Side-chain replacements in a nanobody against holo-[acyl-carrier-protein] synthase

The target is holo-[acyl-carrier-protein] synthase from Clostridium beijerinckii.

Target sequence: MIIGIGTDIIEISRIERAIQRTNTFIERSFTCNEIAYFKLKGFKGNVVAGNFAAKEAISKAIGTGFRGFGLKDIEILRNELGKPIVNLSDKIYNLLEIKEFNMHVSISHSNENAIAYAVMEAI

Starting nanobody, numbered sequentially along the chain: EVQLVESGGGLVQPGGSLTLSCAASGFTISDRNLAWYRQAPGKKRELVAFISEEGITDYMDSVKGRFTISRDNAKNSVYLQMNSLRAEDTAVYYCAAADVDGPGVSWGQGTLVTVSS

Structure prediction before any mutation:
Amino acid sequence: MIIGIGTDIIEISRIERAIQRTNTFIERSFTCNEIAYFKLKGFKGNVVAGNFAAKEAISKAIGTGFRGFGLKDIEILRNELGKPIVNLSDKIYNLLEIKEFNMHVSISHSNENAIAYAVMEAI
Amino acid sequence: EVQLVESGGGLVQPGGSLTLSCAASGFTISDRNLAWYRQAPGKKRELVAFISEEGITDYMDSVKGRFTISRDNAKNSVYLQMNSLRAEDTAVYYCAAADVDGPGVSWGQGTLVTVSS
């Protein structure tokens, strides 16, 4: 049963400007594993923007936005086929009454924008 | 078929040295970013060393000055020279390769490094 849906769209250029202006954006927003992934992908703005949009979409699918947890509590990695894999910290599970769910994410981008779509599914 | 195969792991005493090798088949590494990761029991996989297709390197803080990543595009291989090994370096070491514009990241199966007296 679907219990939440979220979507977000991010201008890639806004992410690129944030990266250029300060290192604190990356370190405050992404896990070490995500940063390692960005390094492997050449730190391209579309990849970073896709992960950021996914975190926003997940917070909307949860229904609270970022209340009681932050961006680093949501980790978005990829399997070998490039499919997004979502890892949520224990902090998020401790805030929710429903603890048995799957979080599914799809990420796409154009030259200018990244979009993410999140589906929260009860087990 | 795309493969990364690590070798060179083993048992070594603290302060010792070890060279890990990763041979790629089914693709050429010349246009790939390459990295070594490690995963200790009960810990998350972490980036140890990175080398870009242009040869730019980076390292985690705890291995700087002790570990050296290198690539040999002619042999289609990436290496990790590990010196001054510590017990904390005990982990399974994984080779990784990525096309910057392509999907996903290719991983090897890993090679075990044990640092123990």

Nothing here was measured; all structures and effects on binding are a model's predictions.

The first variant, V100P in the binder's CDR3 loop, ranks about level with the starting design. Valine rests against target K41 and K44, and its backbone hydrogen-bonds to K41, whereas proline only grazes K44. Binder D101 also loses its salt bridge to K44, but binder P103 gains a backbone hydrogen bond to target Y37 and contact with target G82. These gains and losses may cancel. The starting design remains the best design so far.

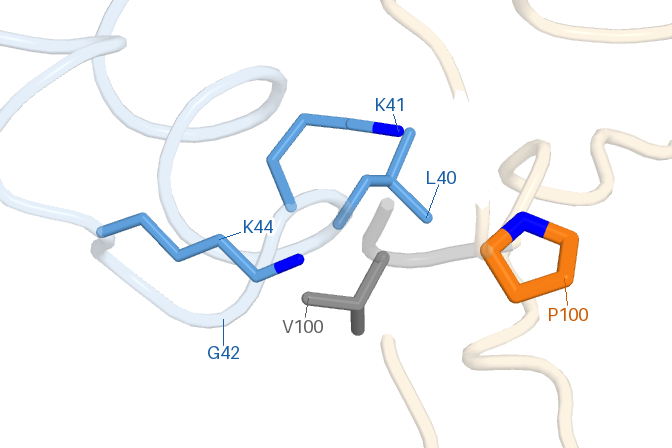
V100P with target L40, K41, G42 and K44, showing the old side chain in gray, the new one in orange and target residues in blue. Throughout, dashed lines are the polar contacts of just the one model drawn; only those that persist from model to model count as bonds in the text.

Placing tyrosine at the same position, V100Y, is predicted to diminish binding. The neighboring contacts shift as they do with proline, but tyrosine finds no stable contact of its own to replace those with target K41 and K44. Its large ring probably fits poorly where the compact valine sits. Valine stays.

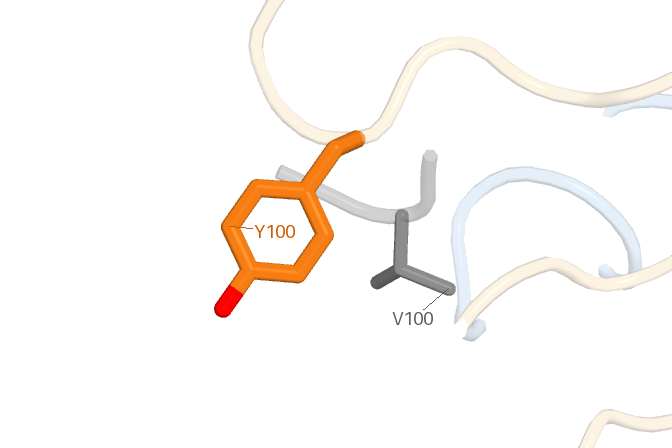
V100Y, with the old binder laid onto the new pose and no target residue close enough to draw.

With A98V, also in CDR3, the modelled interaction gets much weaker. Alanine's methyl group lies against L40 on a target helix, and with valine the binder can no longer be placed reliably on the target. Both side chains are nonpolar, so the likely problem is a lack of room for valine's branches. Alanine is retained.

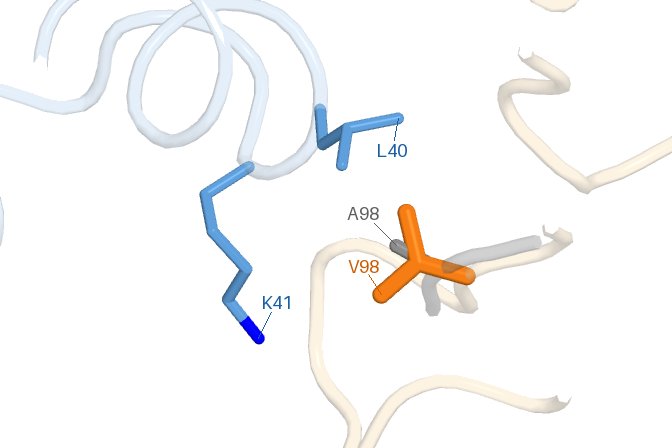
A98V beside target L40 and K41.

The CDR2 replacement F50R ranks far lower and is discarded. Phenylalanine covers target K39 and L40, where its ring suits the leucine and the hydrocarbon stem of the lysine. The arginine variant has no dependable bound structure. A plausible reason is that it removes this nonpolar cover while bringing a positive charge close to K39.

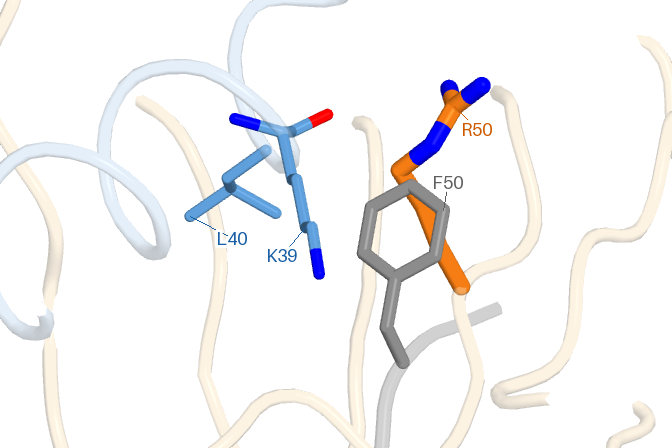
F50R beside target K39 and L40.

Back in CDR3, G104T is predicted to diminish binding, so glycine stays. Glycine only brushes target K41 and the target loop region around N79, E80 and G82, yet threonine leaves the binder's placement uncertain. Glycine can fit tight spaces and adopt backbone angles that other residues resist, and either property could matter here.

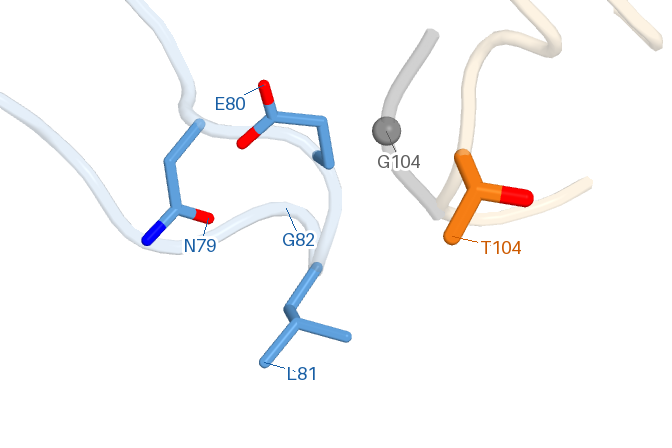
G104T with target N79, E80, L81 and G82.

G102T, in the same loop, ranks higher and becomes the best design so far. Glycine and threonine both hydrogen-bond to target K41 through the backbone, so that contact does not explain the gain. Threonine restricts backbone motion and may help hold the loop in its bound shape. Glycines close together in a loop can evidently respond quite differently to the same replacement.

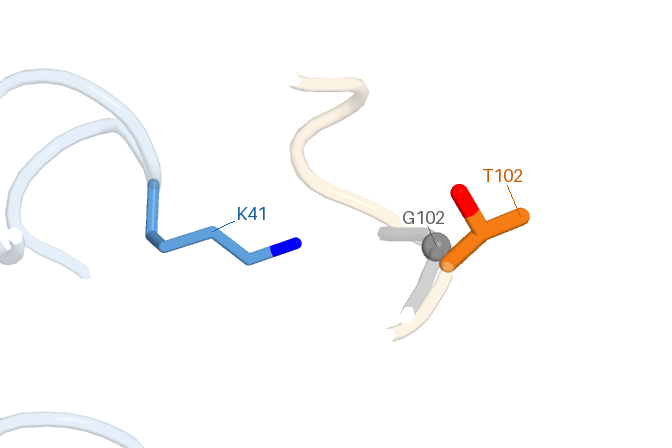
G102T beside target K41.

V100P is now tried with T102 in place, and the modelled interaction gets weaker. In this background valine leans on target K41, while proline makes only glancing contact with target L40, K41 and K44. Proline's ring fixes the local backbone, perhaps in a shape that this version of the loop cannot bring close to the target. The replacement is not kept.

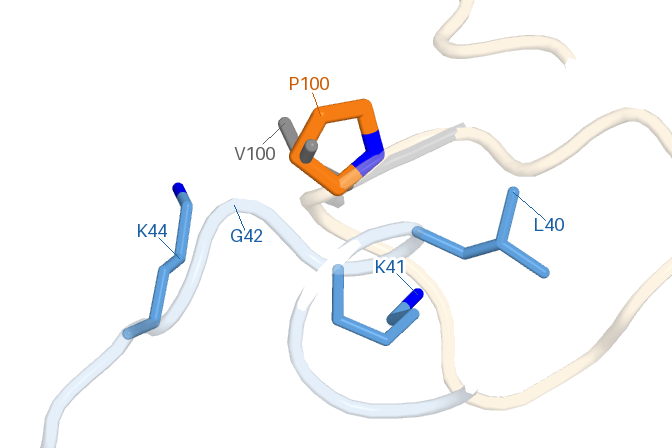
V100P in the T102 background, with target L40, K41, G42 and K44.

L34Y, in CDR1, ranks far below the best design so far and is dropped. Leucine and tyrosine both just skim target L40, so the contacts offer no explanation. This position usually points into a nanobody's core, where a larger, more polar ring could disturb the fold supporting the binding surface.

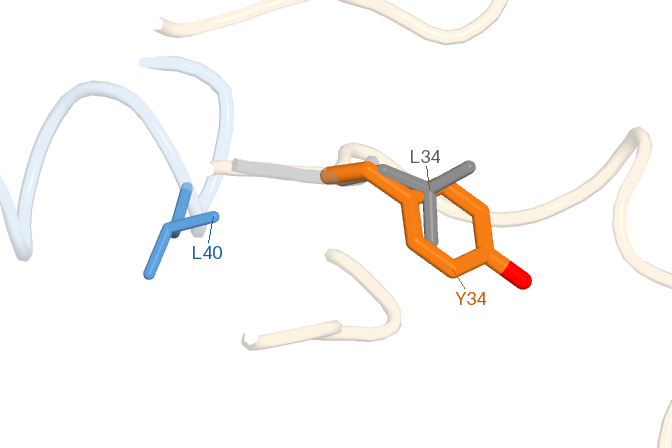
L34Y near target L40.

The CDR3 replacement V105W is predicted to diminish binding sharply. Like valine, tryptophan lies against target Y37 and L40, and it even adds a hydrogen bond to the backbone of target R78. Binder F50, however, loses its contact with L40. The bulky ring may wedge the surfaces apart at a cost the added bond cannot repay. Valine stays.

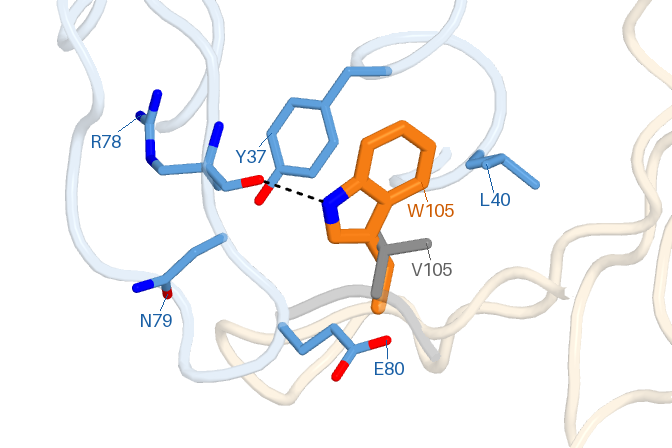
V105W with target Y37, L40, R78, N79 and E80.

With D99S in CDR3, the modelled interaction gets stronger, and the best design so far now carries D99S+G102T. Serine preserves aspartate's backbone hydrogen bond to target K41, while binder D101 loses its salt bridge to target K44. These contacts do not account for an improvement. One possibility is that a small, neutral side chain eases charge repulsion within the loop and lets it settle more comfortably.

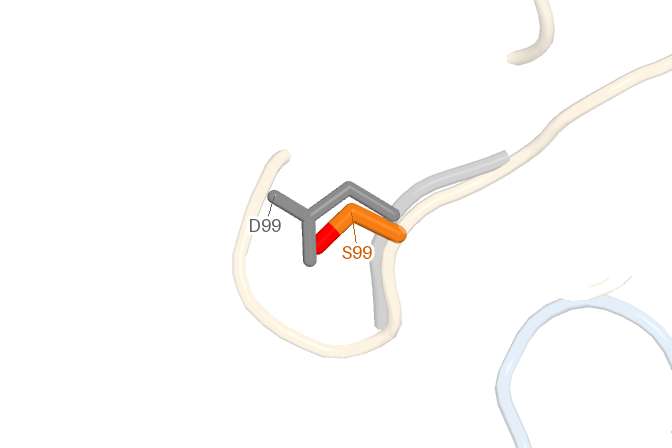
D99S, with no target residue close enough to draw.

F50S, in CDR2, ranks far lower and is set aside. Where phenylalanine lies across target K39 and L40, serine makes no lasting contact, and a backbone hydrogen bond from binder W107 to target E80 also disappears. Since both a long, charged residue and a small, polar one fare badly here, the broad nonpolar ring is probably what matters.

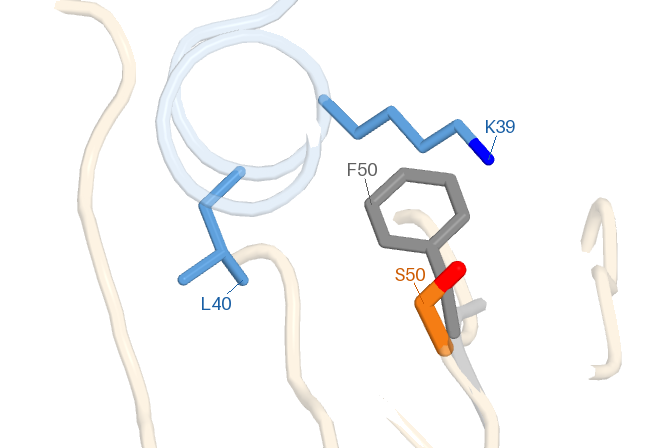
F50S beside target K39 and L40.

Another CDR2 replacement, D58Q, makes the modelled interaction much weaker. Aspartate forms a salt bridge with target K39, which the neutral glutamine scarcely reaches. Binder Y37 gains a hydrogen bond to the backbone of target A36, but binder W107 loses its bond to target E80. The result suggests that pairing a negative charge with K39 is valuable, and aspartate is retained.

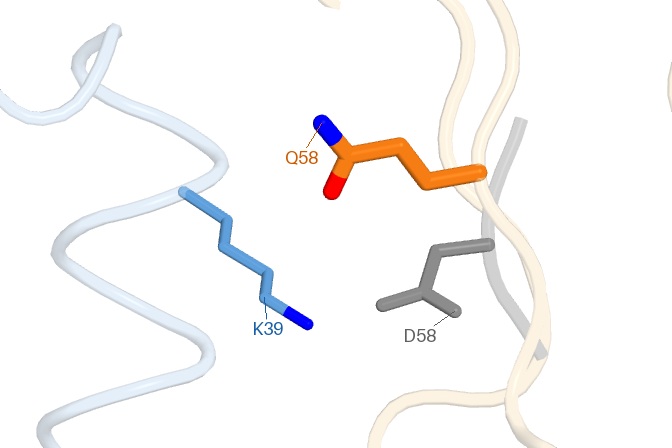
D58Q beside target K39.

V105N, in CDR3, is predicted to diminish binding greatly and is not kept. Valine sits against target Y37 and L40, whereas asparagine yields no trustworthy bound arrangement. The side chains are similar in size, so the likely penalty comes from putting a polar amide against a largely nonpolar patch. Together with the tryptophan result, this points to a need for both modest size and hydrophobicity.

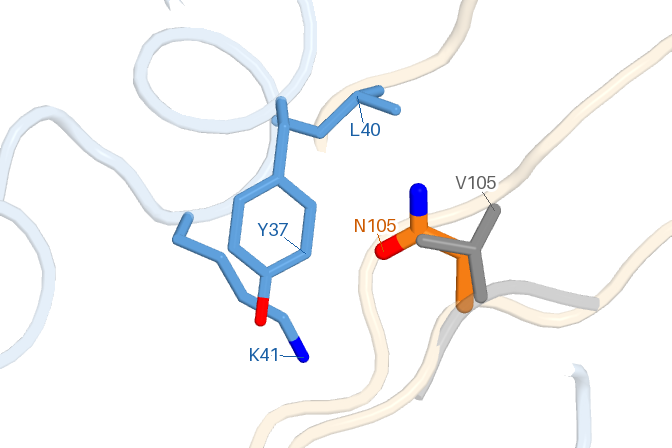
V105N with target Y37, L40 and K41.

The variant V100L ranks lower than the best design so far. Leucine keeps valine's contact with target K41, extends to target K44 and hydrogen-bonds to it through the backbone. Binder P103 also gains a backbone hydrogen bond to target Y37 and contact with target G82. The added contacts leave the decline unexplained, although the loop may be strained in making them. Valine stays.

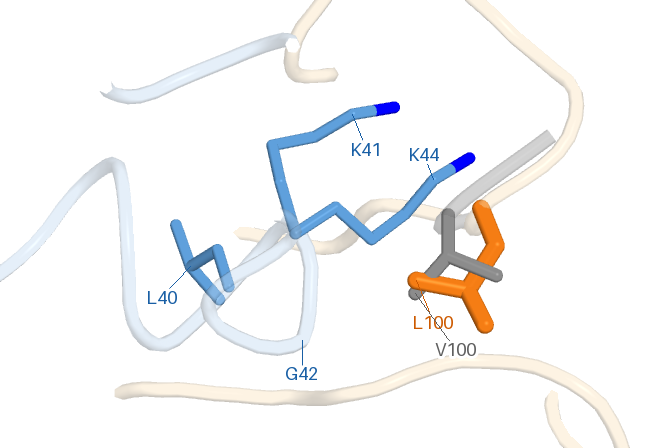
V100L with target L40, K41, G42 and K44.

T102E leaves the modelled interaction essentially unchanged, so threonine is kept. The backbone hydrogen bond to target K41 persists, and glutamate forms no salt bridge despite the nearby lysine. The similar showing of such different side chains fits the idea that the earlier gain comes from replacing a flexible glycine.

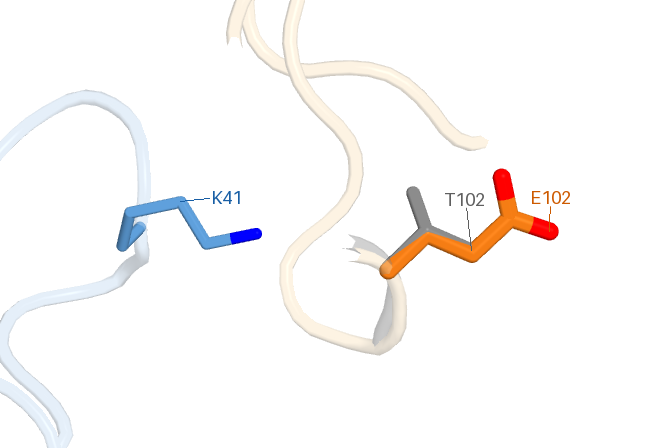
T102E beside target K41.

V100P, made this time on D99S+G102T, is predicted to boost binding and gives a new best design so far. Valine here rests only on target K41, while proline lies against both K41 and K44 and makes a backbone hydrogen bond to K41. Binder W107 loses its bond to target E80, which therefore seems dispensable. The same replacement is neutral in the starting design and unfavorable with G102T alone. Only D99S separates that second case from this one, so serine may allow a loop shape that proline can stabilize.

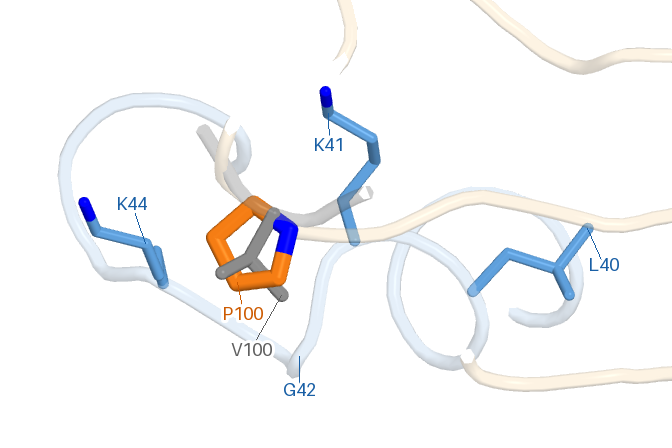
V100P in the D99S+G102T background, with target L40, K41, G42 and K44.

With G104A in CDR3, the variant ranks far lower and is discarded. Glycine lightly touches target N79, E80 and G82, and adding just a methyl group leaves no reliable placement for the binder. As with threonine, either crowding or an unfavorable backbone shape could be responsible.

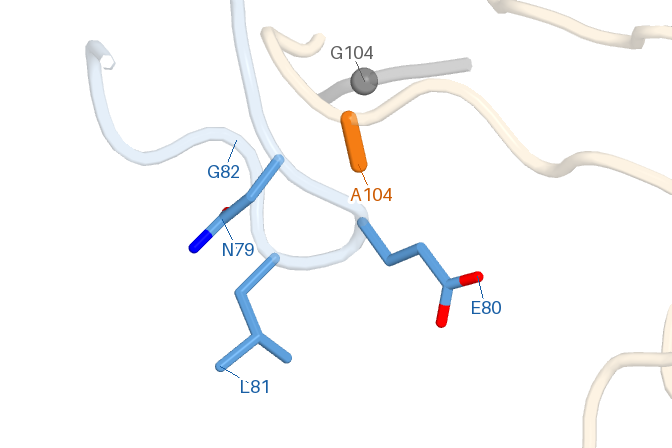
G104A with target N79, E80, L81 and G82.

N33H, in the binder's CDR1, makes the modelled interaction weaker. Asparagine rests against target L40 and hydrogen-bonds to the backbone of K39 and L40. Histidine keeps the packing but loses the hydrogen bonds, probably because its ring cannot reproduce the geometry of the amide. Asparagine stays.

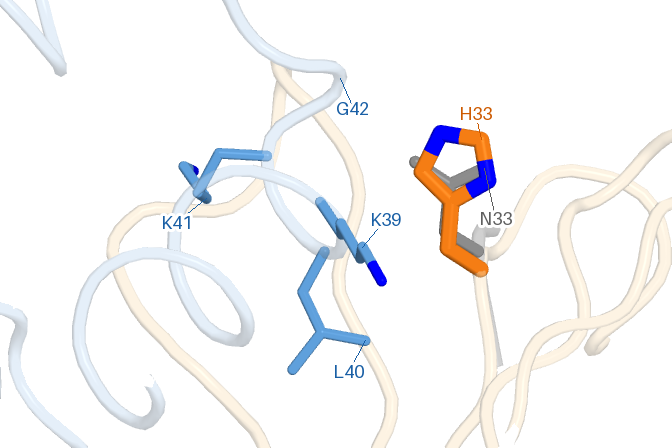
N33H with target K39, L40, K41 and G42.

The best design overall carries D99S+V100P+G102T, all in CDR3. It ranks far higher than the starting design, and its interface is predicted with confidence.

Final sequence: EVQLVESGGGLVQPGGSLTLSCAASGFTISDRNLAWYRQAPGKKRELVAFISEEGITDYMDSVKGRFTISRDNAKNSVYLQMNSLRAEDTAVYYCAAASPDTPGVSWGQGTLVTVSS

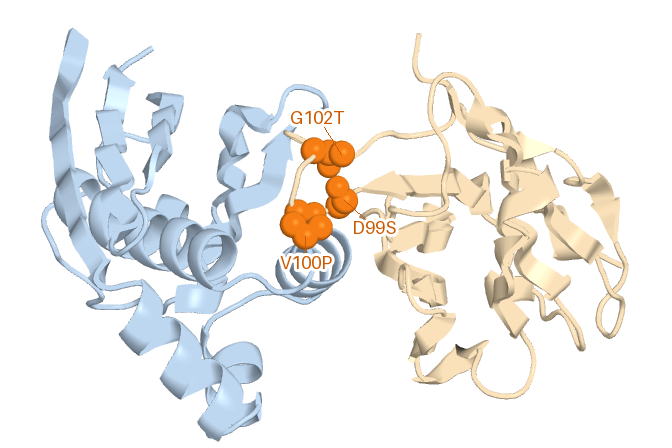
The whole final complex, with the target in pale blue, the binder in pale orange and side chains that differ from the start as orange spheres.

The predictions favor a binder that closely surrounds L40 on the target helix. That calls for an aromatic ring at binder position 50, a very small side chain at 98 and a compact hydrophobic one at 105. Binder framework residues Y37 and L47 extend this surface over target A36, though neither is varied here. The favored polar contacts are an asparagine at binder position 33, bonding to the backbone of target K39 and L40, and an aspartate at 58, pairing with K39. The salt bridge from binder D101 to target K44 appears expendable.

In CDR3, the predictions favor a loop that presents its backbone to target K41, with serine at 99, threonine or glutamate at 102, and glycine at 104. Proline at 100 helps only in the background carrying both S99 and T102, so a rejected replacement can be worth revisiting once its neighbors change. They disfavor added bulk at binder positions 34, 98, 104 and 105, tyrosine or leucine at 100, histidine at 33, polar replacements at 50 or 105, and loss of the charge at 58. Against this target, a close fit appears to matter more for predicted binding than extra contacts.